How can a binder cover an oily patch while accommodating the charged side chains around it? This site on an N-acetyltransferase from Bacillota poses that problem to a nanobody.

Target: MRFPILETKRLKLIEITHQHLDSIFSILSLEEVTKYYGTDPFILPAEATKLIDMYHKNFHEKRGIRWGIKLKENQKIIGTIGLNALQLNNKRAEIGYELHPSYWRNGFATEALKEVLNFSFEQLDLHRVGAVVYPENTVSLNLLKKLGFTNEGLLRDYIYQNKQSHDTYVLSLLKHEWEKSQVK

Starting nanobody: EVQLVESGGGLVQPGGSLRLSCAASGFILSLNMMSWVRQAPGKGLEWIGRIAFFGTTDYNPSLKSLVTISRDNSKNTLYLQMNSLRAEDTATYYCATRLKDSEDLEYRDYWGQGTTVTVSS

A model of the two together, with the target as the first chain:
């Protein structure tokens, strides 16, 4: 099965392989990156190896797709973006992303999100893309709302991280809402 | 250059079967959602169905029992199998897709020229 490479103005969304191990480890070893992501910072490179293996397994099993975000300008992997909990029979998935802090506030997350949303609705024929976001992550909440996501409510004790449970919001974007925003 | 070429049309008797092909070039068919659409003489476009990236299919409910969409990724070719054909299935049949242009990164629809199916005794 071919991996779907995506392209935007500044970015190439590529398959993550073990050649990208150092990049994945360096990004996910940062507390700033993992703070609102629901995982602890990586300590050992073997954790990144296991994650990359999981990405490949999930893609093969049609349970998810995770892209490396490659910046065209310098050819570096600056983050990841993808679909989790992919359920083709229910036409839904959950979107998640992270960027290395050096690349925040440059519109890269928005650019990547728009392309992955287009793929989700146009190429996977999903009817719903969800997102689970810590209430404190106001940057992500504002970004998703600008993309047309609706906040559906609070999930109590939804994520276990750092030895305690945390509330999250659940947001969603529906295919027909996406299509209306694309007409113009 | 992106190109879609339909073939396999022709004259068929009522109750018969026919398989249409859509040969794609200039892009990888299996990486893109592909659609079949038809237009009967003097009528508007009617969506038949589609096949998505992971191979899932979706069909116009009125045609679901009569059609099957498949693809052969090694030949970069899309197929439409039609069974139990009726006079009202007489139409020009098109395959279509939506691709991002590599130069300006805008999405555009691409259509084949169509292949004509005539169902007549």
């Amino acid at each position: 099965m071919r991996f779907p490479i995506l392209e935007t103005k500044r970015l190439k969304l590529i398959e993550i392989t073990h050649q990208h191990l150092d990049s994945i480890f360096s990004i996910l070893s940062l507390e700033e990156v993992t703070k609102y992501y629901g995982t602890d910072p990586f300590i050992l490179p073997a954790e990144a190896t296991k994650l990359i293996d999981m990405y490949h397994k999930n893609f093969h099993e049609k349970r998810g797709i995770r892209w490396g975000i490659k910046l065209k300008e310098n050819q570096k992997i600056i983050g990841t973006i993808g679909l989790n909990a992919l359920q083709l029979n229910n036409k839904r998935a959950e979107i998640g992303y992270e960027l290395h802090p050096s690349y925040w506030r440059n519109g890269f997350a928005t650019e990547a999100l728009k392309e992955v949303l287009n793929f989700s609705f146009e190429q996977l024929d999903l009817h719903r893309v969800g997102a689970v976001v810590y209430p404190e992550n106001t940057v992500s909440l504002n970004l998703l709302k600008k993309l047309g996501f609706t906040n559906e409510g609070l999930l109590r004790d939804y994520i276990y991280q750092n030895k305690q449970s945390h509330d999250t919001y659940v947001l969603s974007l529906l295919k027909h809402e996406w299509e209306k925003s694309q007409v113009k | 250059e992106v190109q879609l070429v339909e073939s396999g049309g022709g004259l068929v008797q009522p109750g018969g079967s026919l398989r249409l092909s859509c040969a794609a070039s200039g892009f990888i068919l299996s990486l893109n959602m592909m659609s079949w659409v038809r237009q009967a003489p003097g009528k508007g476009l009617e969506w038949i169905g589609r096949i998505a990236f992971f191979g899932t299919t979706d069909y116009n409910p009125s045609l679901k029992s009569l059609v099957t969409i498949s693809r052969d990724n090694s030949k970069n070719t899309l197929y439409l199998q039609m069974n139990s054909l009726r006079a009202e299935d007489t139409a020009t049949y098109y395959c279509a897709t939506r691709l991002k242009d590599s130069e300006d990164l805008e999405y555009r629809d691409y259509w084949g020229q169509g292949t004509t199916v005539t169902v007549s005794s």

Every structure and binding outcome here is computed, and none is measured. Numbering runs sequentially along each chain, not by an antibody scheme. Spelled-out residues are the binder's, and three-letter names are the target's. The reference is the best design so far.

## Round 1

Problem: Lysine 100 forms a salt bridge with Glu115 and hydrogen-bonds to Glu7's backbone. Does lysine 100 to arginine enhance predicted affinity?

Solution: No, it diminishes it. Arginine keeps the salt bridge but loses the hydrogen bond, which may explain the cost.

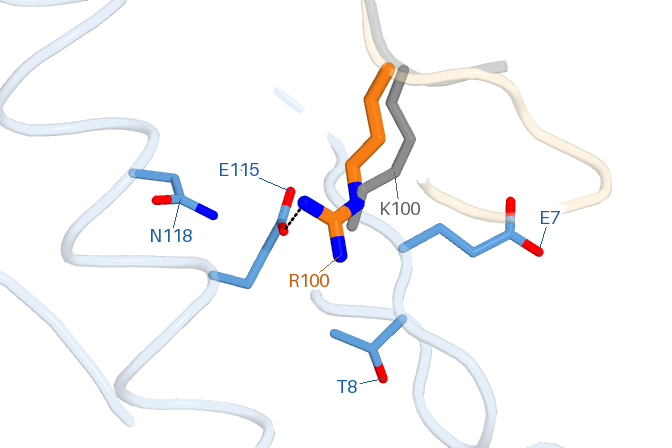
Lysine 100 (gray) to arginine (orange), with target residues Glu7 and Glu115 in blue. Here and below, any dashes link polar atoms that lie close in one sampled model; the discussion ignores those that don't recur across predictions.

## Round 2

Problem: Isoleucine 28 rests against Arg2. Does isoleucine 28 to aspartate retain, exceed or fall short of the reference's predicted binding?

Solution: It retains it, and the reference stays. A salt bridge to Arg2 forms, perhaps only repaying the cost of shedding water.

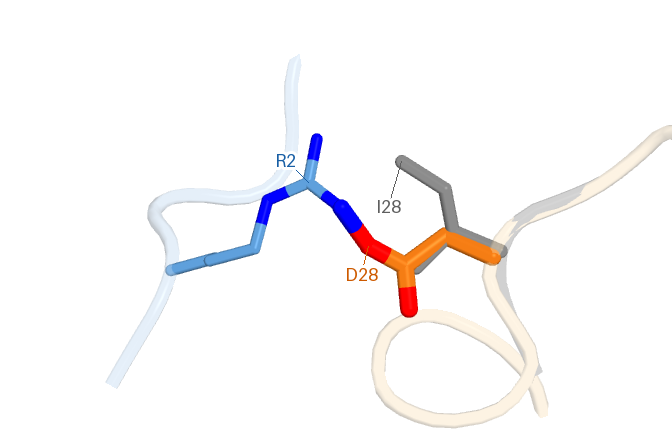
Isoleucine 28 to aspartate, beside Arg2.

## Round 3

Problem: Threonine 56 contacts Leu88. How does modelled binding shift, if at all, with threonine 56 to aspartate?

Solution: It shifts upward, making this the reference. Aspartate only grazes Leu88, and the contacts do not explain the gain.

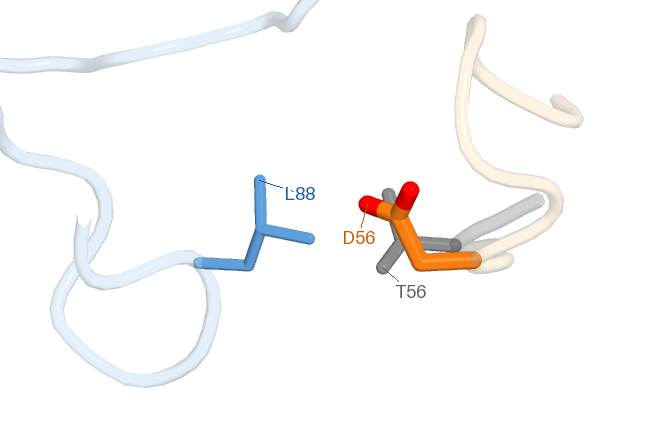
Threonine 56 to aspartate, beside Leu88.

## Round 4

Problem: Methionine 33 lies against Glu122, Gln123 and Asp125, its backbone hydrogen-bonding to Gln123. What is the predicted outcome of methionine 33 to tyrosine?

Solution: A reduction. The same contacts persist, so the cause is unclear; a flexible chain may fit better than a ring.

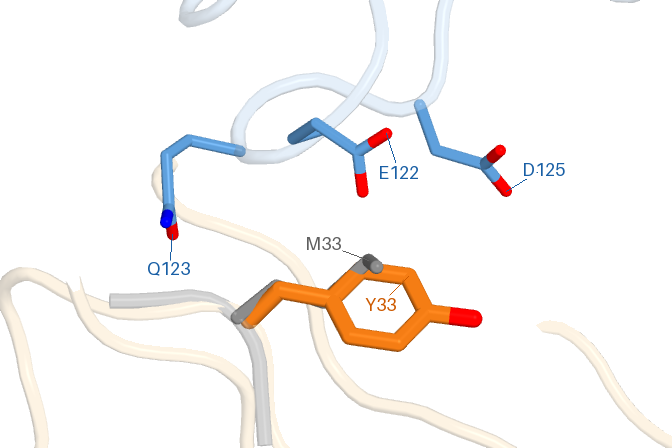
Methionine 33 to tyrosine, with Glu122, Gln123 and Asp125.

## Round 5

Problem: Asparagine 32 brushes Gln123, and tyrosine 107 hydrogen-bonds to Glu115 and Asn118. Is asparagine 32 to tyrosine with tyrosine 107 to serine a predicted downgrade?

Solution: No, an upgrade, and both carry forward. Tyrosine 32 settles against Gln123, serine merely skims Asn118, and arginine 98 gains a salt bridge with Glu122. These gains may outweigh the lost hydrogen bonds.

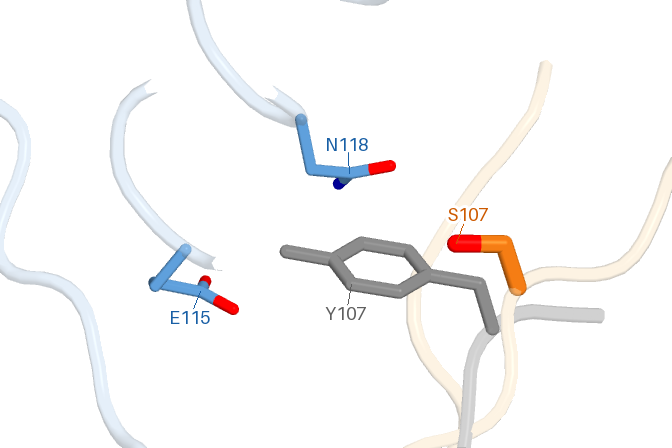
Tyrosine 107 to serine, with Glu115 and Asn118.

## Round 6

Problem: Isoleucine 28 touches Arg2, while leucine 29 has no lasting contact. Arginine 50 pairs with Asp125 and aspartate 58 with Lys91, each also near a like charge. Weaker or stronger in prediction: isoleucine 28 to aspartate, leucine 29 to isoleucine, arginine 50 to asparagine and aspartate 58 to serine together?

Solution: Stronger, and all four join the reference. Aspartate 28 pairs with Arg2, asparagine grazes Asp125, and serine hydrogen-bonds to Lys91 and Asp125. Neutral residues plausibly relieve repulsion, though no single mutation can claim the credit.

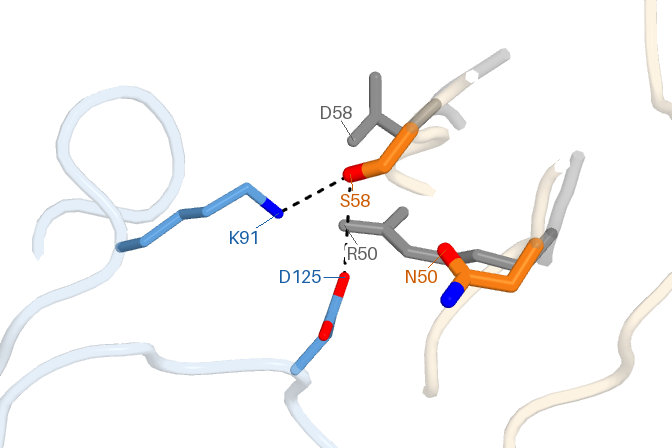
Aspartate 58 to serine and arginine 50 to asparagine, with Lys91 and Asp125.

## Round 7

Problem: Leucine 31 leans on Arg2, and tyrosine 32 on Gln123. Does leucine 31 to valine with tyrosine 32 to threonine enhance predicted affinity?

Solution: No, it diminishes it. Both replacements make only glancing contact, probably because they are too short.

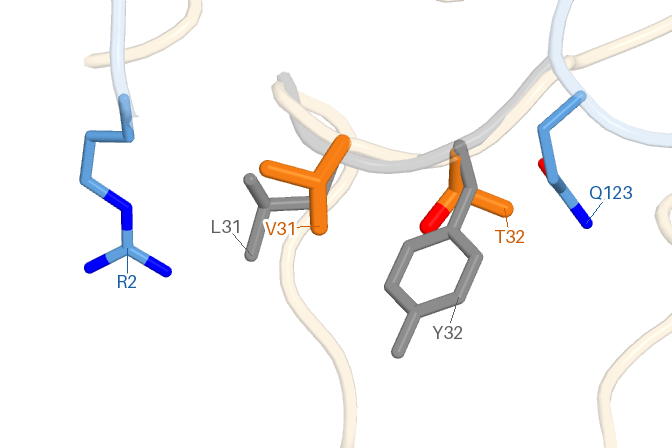
Leucine 31 to valine and tyrosine 32 to threonine, with Arg2 and Gln123.

## Round 8

Problem: Phenylalanines 53 and 54 cover an oily patch including Met1, Phe59, Leu88, Phe119 and Leu124. Does phenylalanine 53 to leucine with phenylalanine 54 to valine retain, exceed or fall short of the reference's predicted binding?

Solution: It falls far short. The binder cannot be placed reliably, so its contacts are unknown. Smaller side chains presumably leave the patch underfilled.

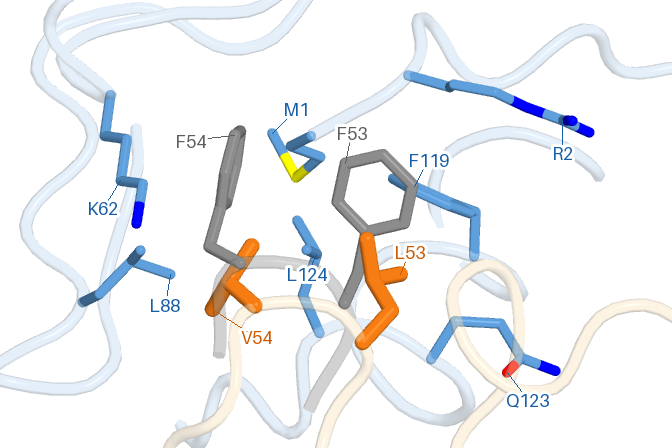
Phenylalanine 53 to leucine and phenylalanine 54 to valine, with Leu88, Phe119 and Leu124.

## Round 9

Problem: Methionine 33 spans Glu122, Gln123 and Asp125. How does modelled binding shift with methionine 33 to glycine?

Solution: It shifts downward. Only the backbone hydrogen bond to Gln123 survives, suggesting that methionine's packing matters.

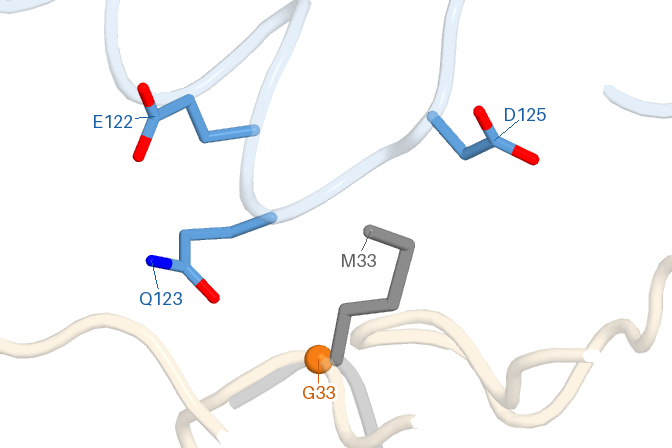
Methionine 33 to glycine, with Glu122, Gln123 and Asp125.

## Round 10

Problem: Leucine 31 meets Arg2, and tyrosine 32 meets Gln123. What is the predicted outcome of leucine 31 to tyrosine with tyrosine 32 to leucine?

Solution: A reduction. Tyrosine 31 reaches Met1 and Arg2, but leucine hardly meets Gln123. Backbone hydrogen bonds from phenylalanine 54 to Lys62 and arginine 98 to Gln123 disappear, suggesting disturbed seating.

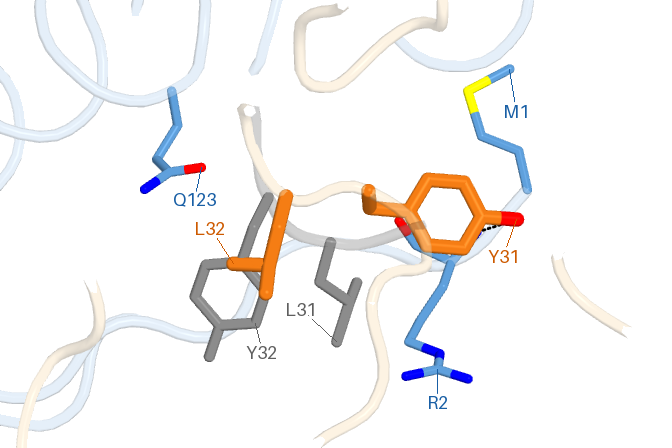
Leucine 31 to tyrosine and tyrosine 32 to leucine, with Met1, Arg2 and Gln123.

## Round 11

Problem: Leucine 99 has no stable contact, and serine 107 skims Asn118 and Glu122. Is leucine 99 to alanine with serine 107 to tyrosine a predicted downgrade?

Solution: No, essentially a lateral move, and the reference stays. Tyrosine regains hydrogen bonds to Glu115 and Asn118 while arginine 98 loses its salt bridge to Glu122, possibly an even trade.

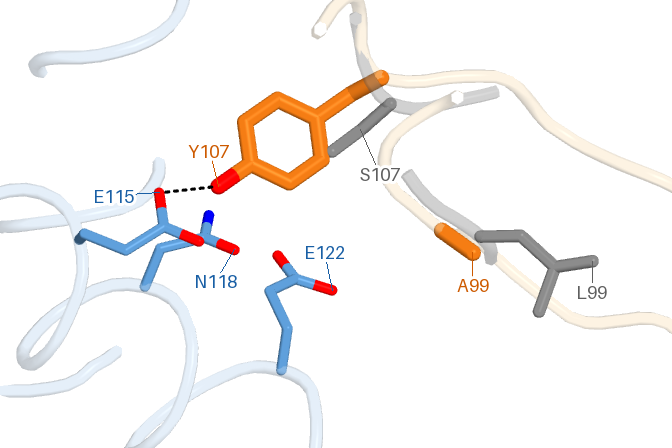
Serine 107 to tyrosine and leucine 99 to alanine, with Glu115, Asn118 and Glu122.

## Round 12

Problem: Aspartate 28 and leucine 31 engage Arg2, methionine 33 lies over Gln123, and phenylalanine 53 occupies the oily patch. Weaker or stronger in prediction: aspartate 28 to tryptophan, leucine 31 to arginine, methionine 33 to arginine and phenylalanine 53 to asparagine together?

Solution: Far weaker, with no trustworthy model of the complex. Positive charge near Arg2 and a polar group on oily surface are both plausible causes.

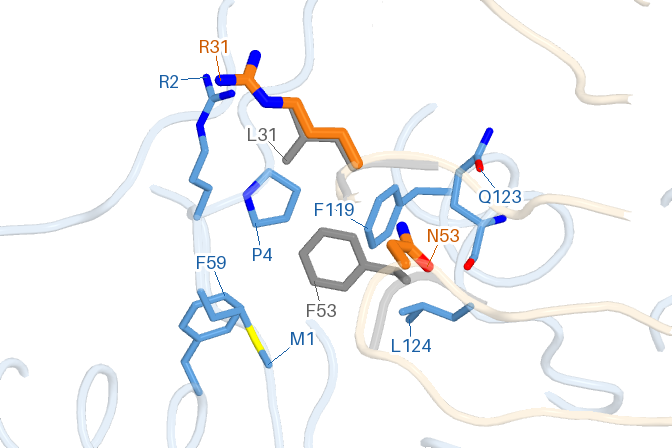
Phenylalanine 53 to asparagine and leucine 31 to arginine, overlaid on the reference's pose, with Arg2, Phe59 and Phe119.

## Round 13

Problem: Tyrosine 32 touches Gln123, asparagine 50 grazes Asp125, phenylalanine 53 covers the patch, and aspartate 56 now rests on Leu88. Does combining tyrosine 32 to phenylalanine, asparagine 50 to aspartate, phenylalanine 53 to leucine and aspartate 56 to serine enhance predicted affinity?

Solution: No, it diminishes it greatly. Phenylalanine 32 keeps its contact, but aspartate 50 disengages and serine loosens from Leu88. Leucine misses Met1, Pro4 and Phe59, a likely contributor.

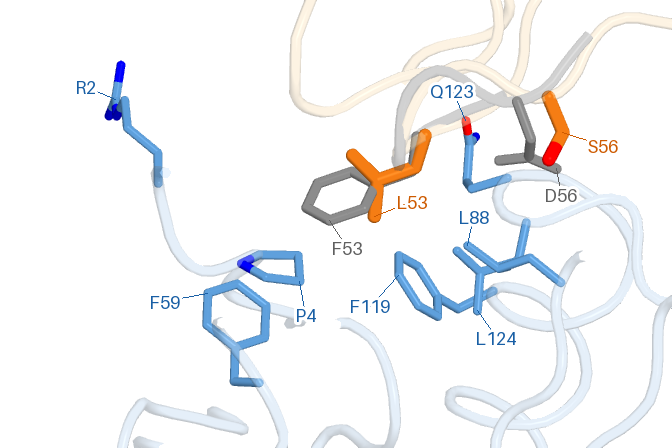
Phenylalanine 53 to leucine and aspartate 56 to serine, with Phe59, Leu88 and Phe119.

## Round 14

Problem: Aspartate 28 and leucine 31 contact Arg2, aspartate 56 meets Leu88, and leucine 105 lies along Glu7 and Thr8. Does combining aspartate 28 to glutamate, leucine 31 to alanine, aspartate 56 to glycine and leucine 105 to asparagine retain, exceed or fall short of the reference's predicted binding?

Solution: It falls far short. Glutamate preserves the salt bridge, but the other three lose their packing, and lysine 100 releases Glu7's backbone. The losses probably accumulate.

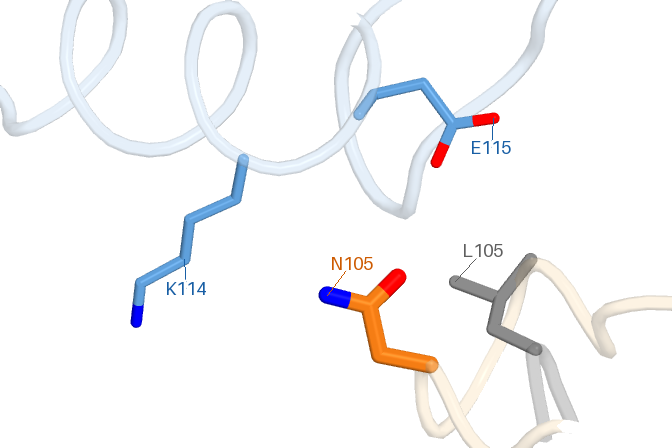
Leucine 105 to asparagine, with the reference overlaid on the new pose, near Lys114 and Glu115.

## Round 15

Problem: Leucine 31 adjoins Arg2, and serine 58 hydrogen-bonds to Lys91 and Asp125. How does modelled binding shift with leucine 31 to lysine and serine 58 to isoleucine?

Solution: It shifts sharply downward. Lysine brings like charge near Arg2, and isoleucine cannot supply serine's hydrogen bonds. Either or both could be responsible.

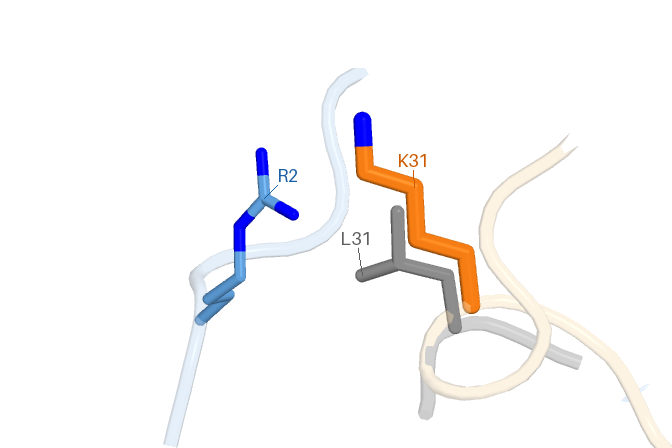
Leucine 31 to lysine, beside Arg2.

## Round 16

Problem: Phenylalanine 53 fills the patch and bonds backbone to backbone with Gln123, while aspartate 56 touches Leu88. What is the predicted outcome of phenylalanine 53 to proline with aspartate 56 to serine?

Solution: A large reduction. Proline touches Met1, Gln123 and Leu124 but loses Pro4, Phe59, Phe119 and the backbone bond; serine only brushes Leu88. Proline's small ring and missing amide hydrogen probably contribute.

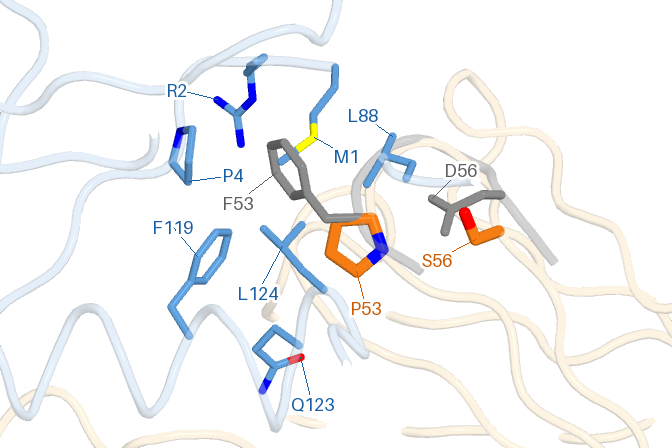
Phenylalanine 53 to proline and aspartate 56 to serine, with Leu88, Gln123 and Leu124.

## What the predictions favor

The best design is that of round 6, which includes the mutations of rounds 3 and 5 and is predicted to bind far better than the start.

Final nanobody: EVQLVESGGGLVQPGGSLRLSCAASGFDISLYMMSWVRQAPGKGLEWIGNIAFFGDTSYNPSLKSLVTISRDNSKNTLYLQMNSLRAEDTATYYCATRLKDSEDLESRDYWGQGTTVTVSS

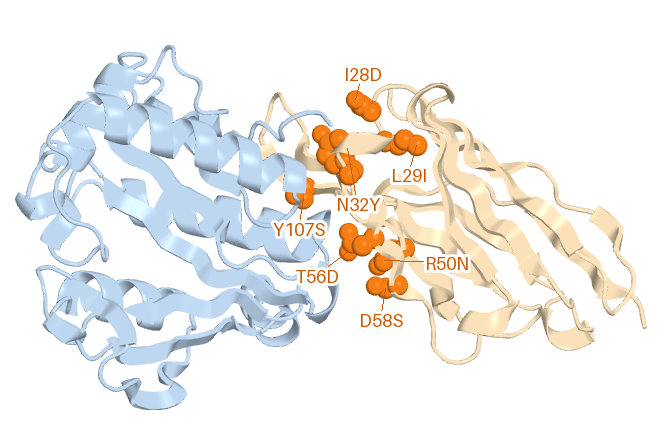
The final complex, with the target pale blue, the binder pale orange and mutated side chains as orange spheres.

The predictions favor phenylalanines 53 and 54 on the oily patch, with flexible methionine 33 and aromatic tyrosine 32 against Gln123. Around this core, they favor leucine 31 beside Arg2, leucine 105 along Glu7 and Thr8, lysine 100 linking Glu115 to Glu7's backbone, and aspartate 56 near Leu88. Neutral, polar asparagine 50 and serine 58 appear to suit the mixed charges of Lys91 and Asp125. Aspartate 28 and arginine 98 supply salt bridges, although adding the former alone brings no predicted gain.

Many of these preferences are inferred from combined mutations. With that caution, the predictions argue against shrinking the aromatic pair, putting glycine or tyrosine in place of methionine 33, placing positive charge beside Arg2, or giving up serine 58's hydrogen bonds.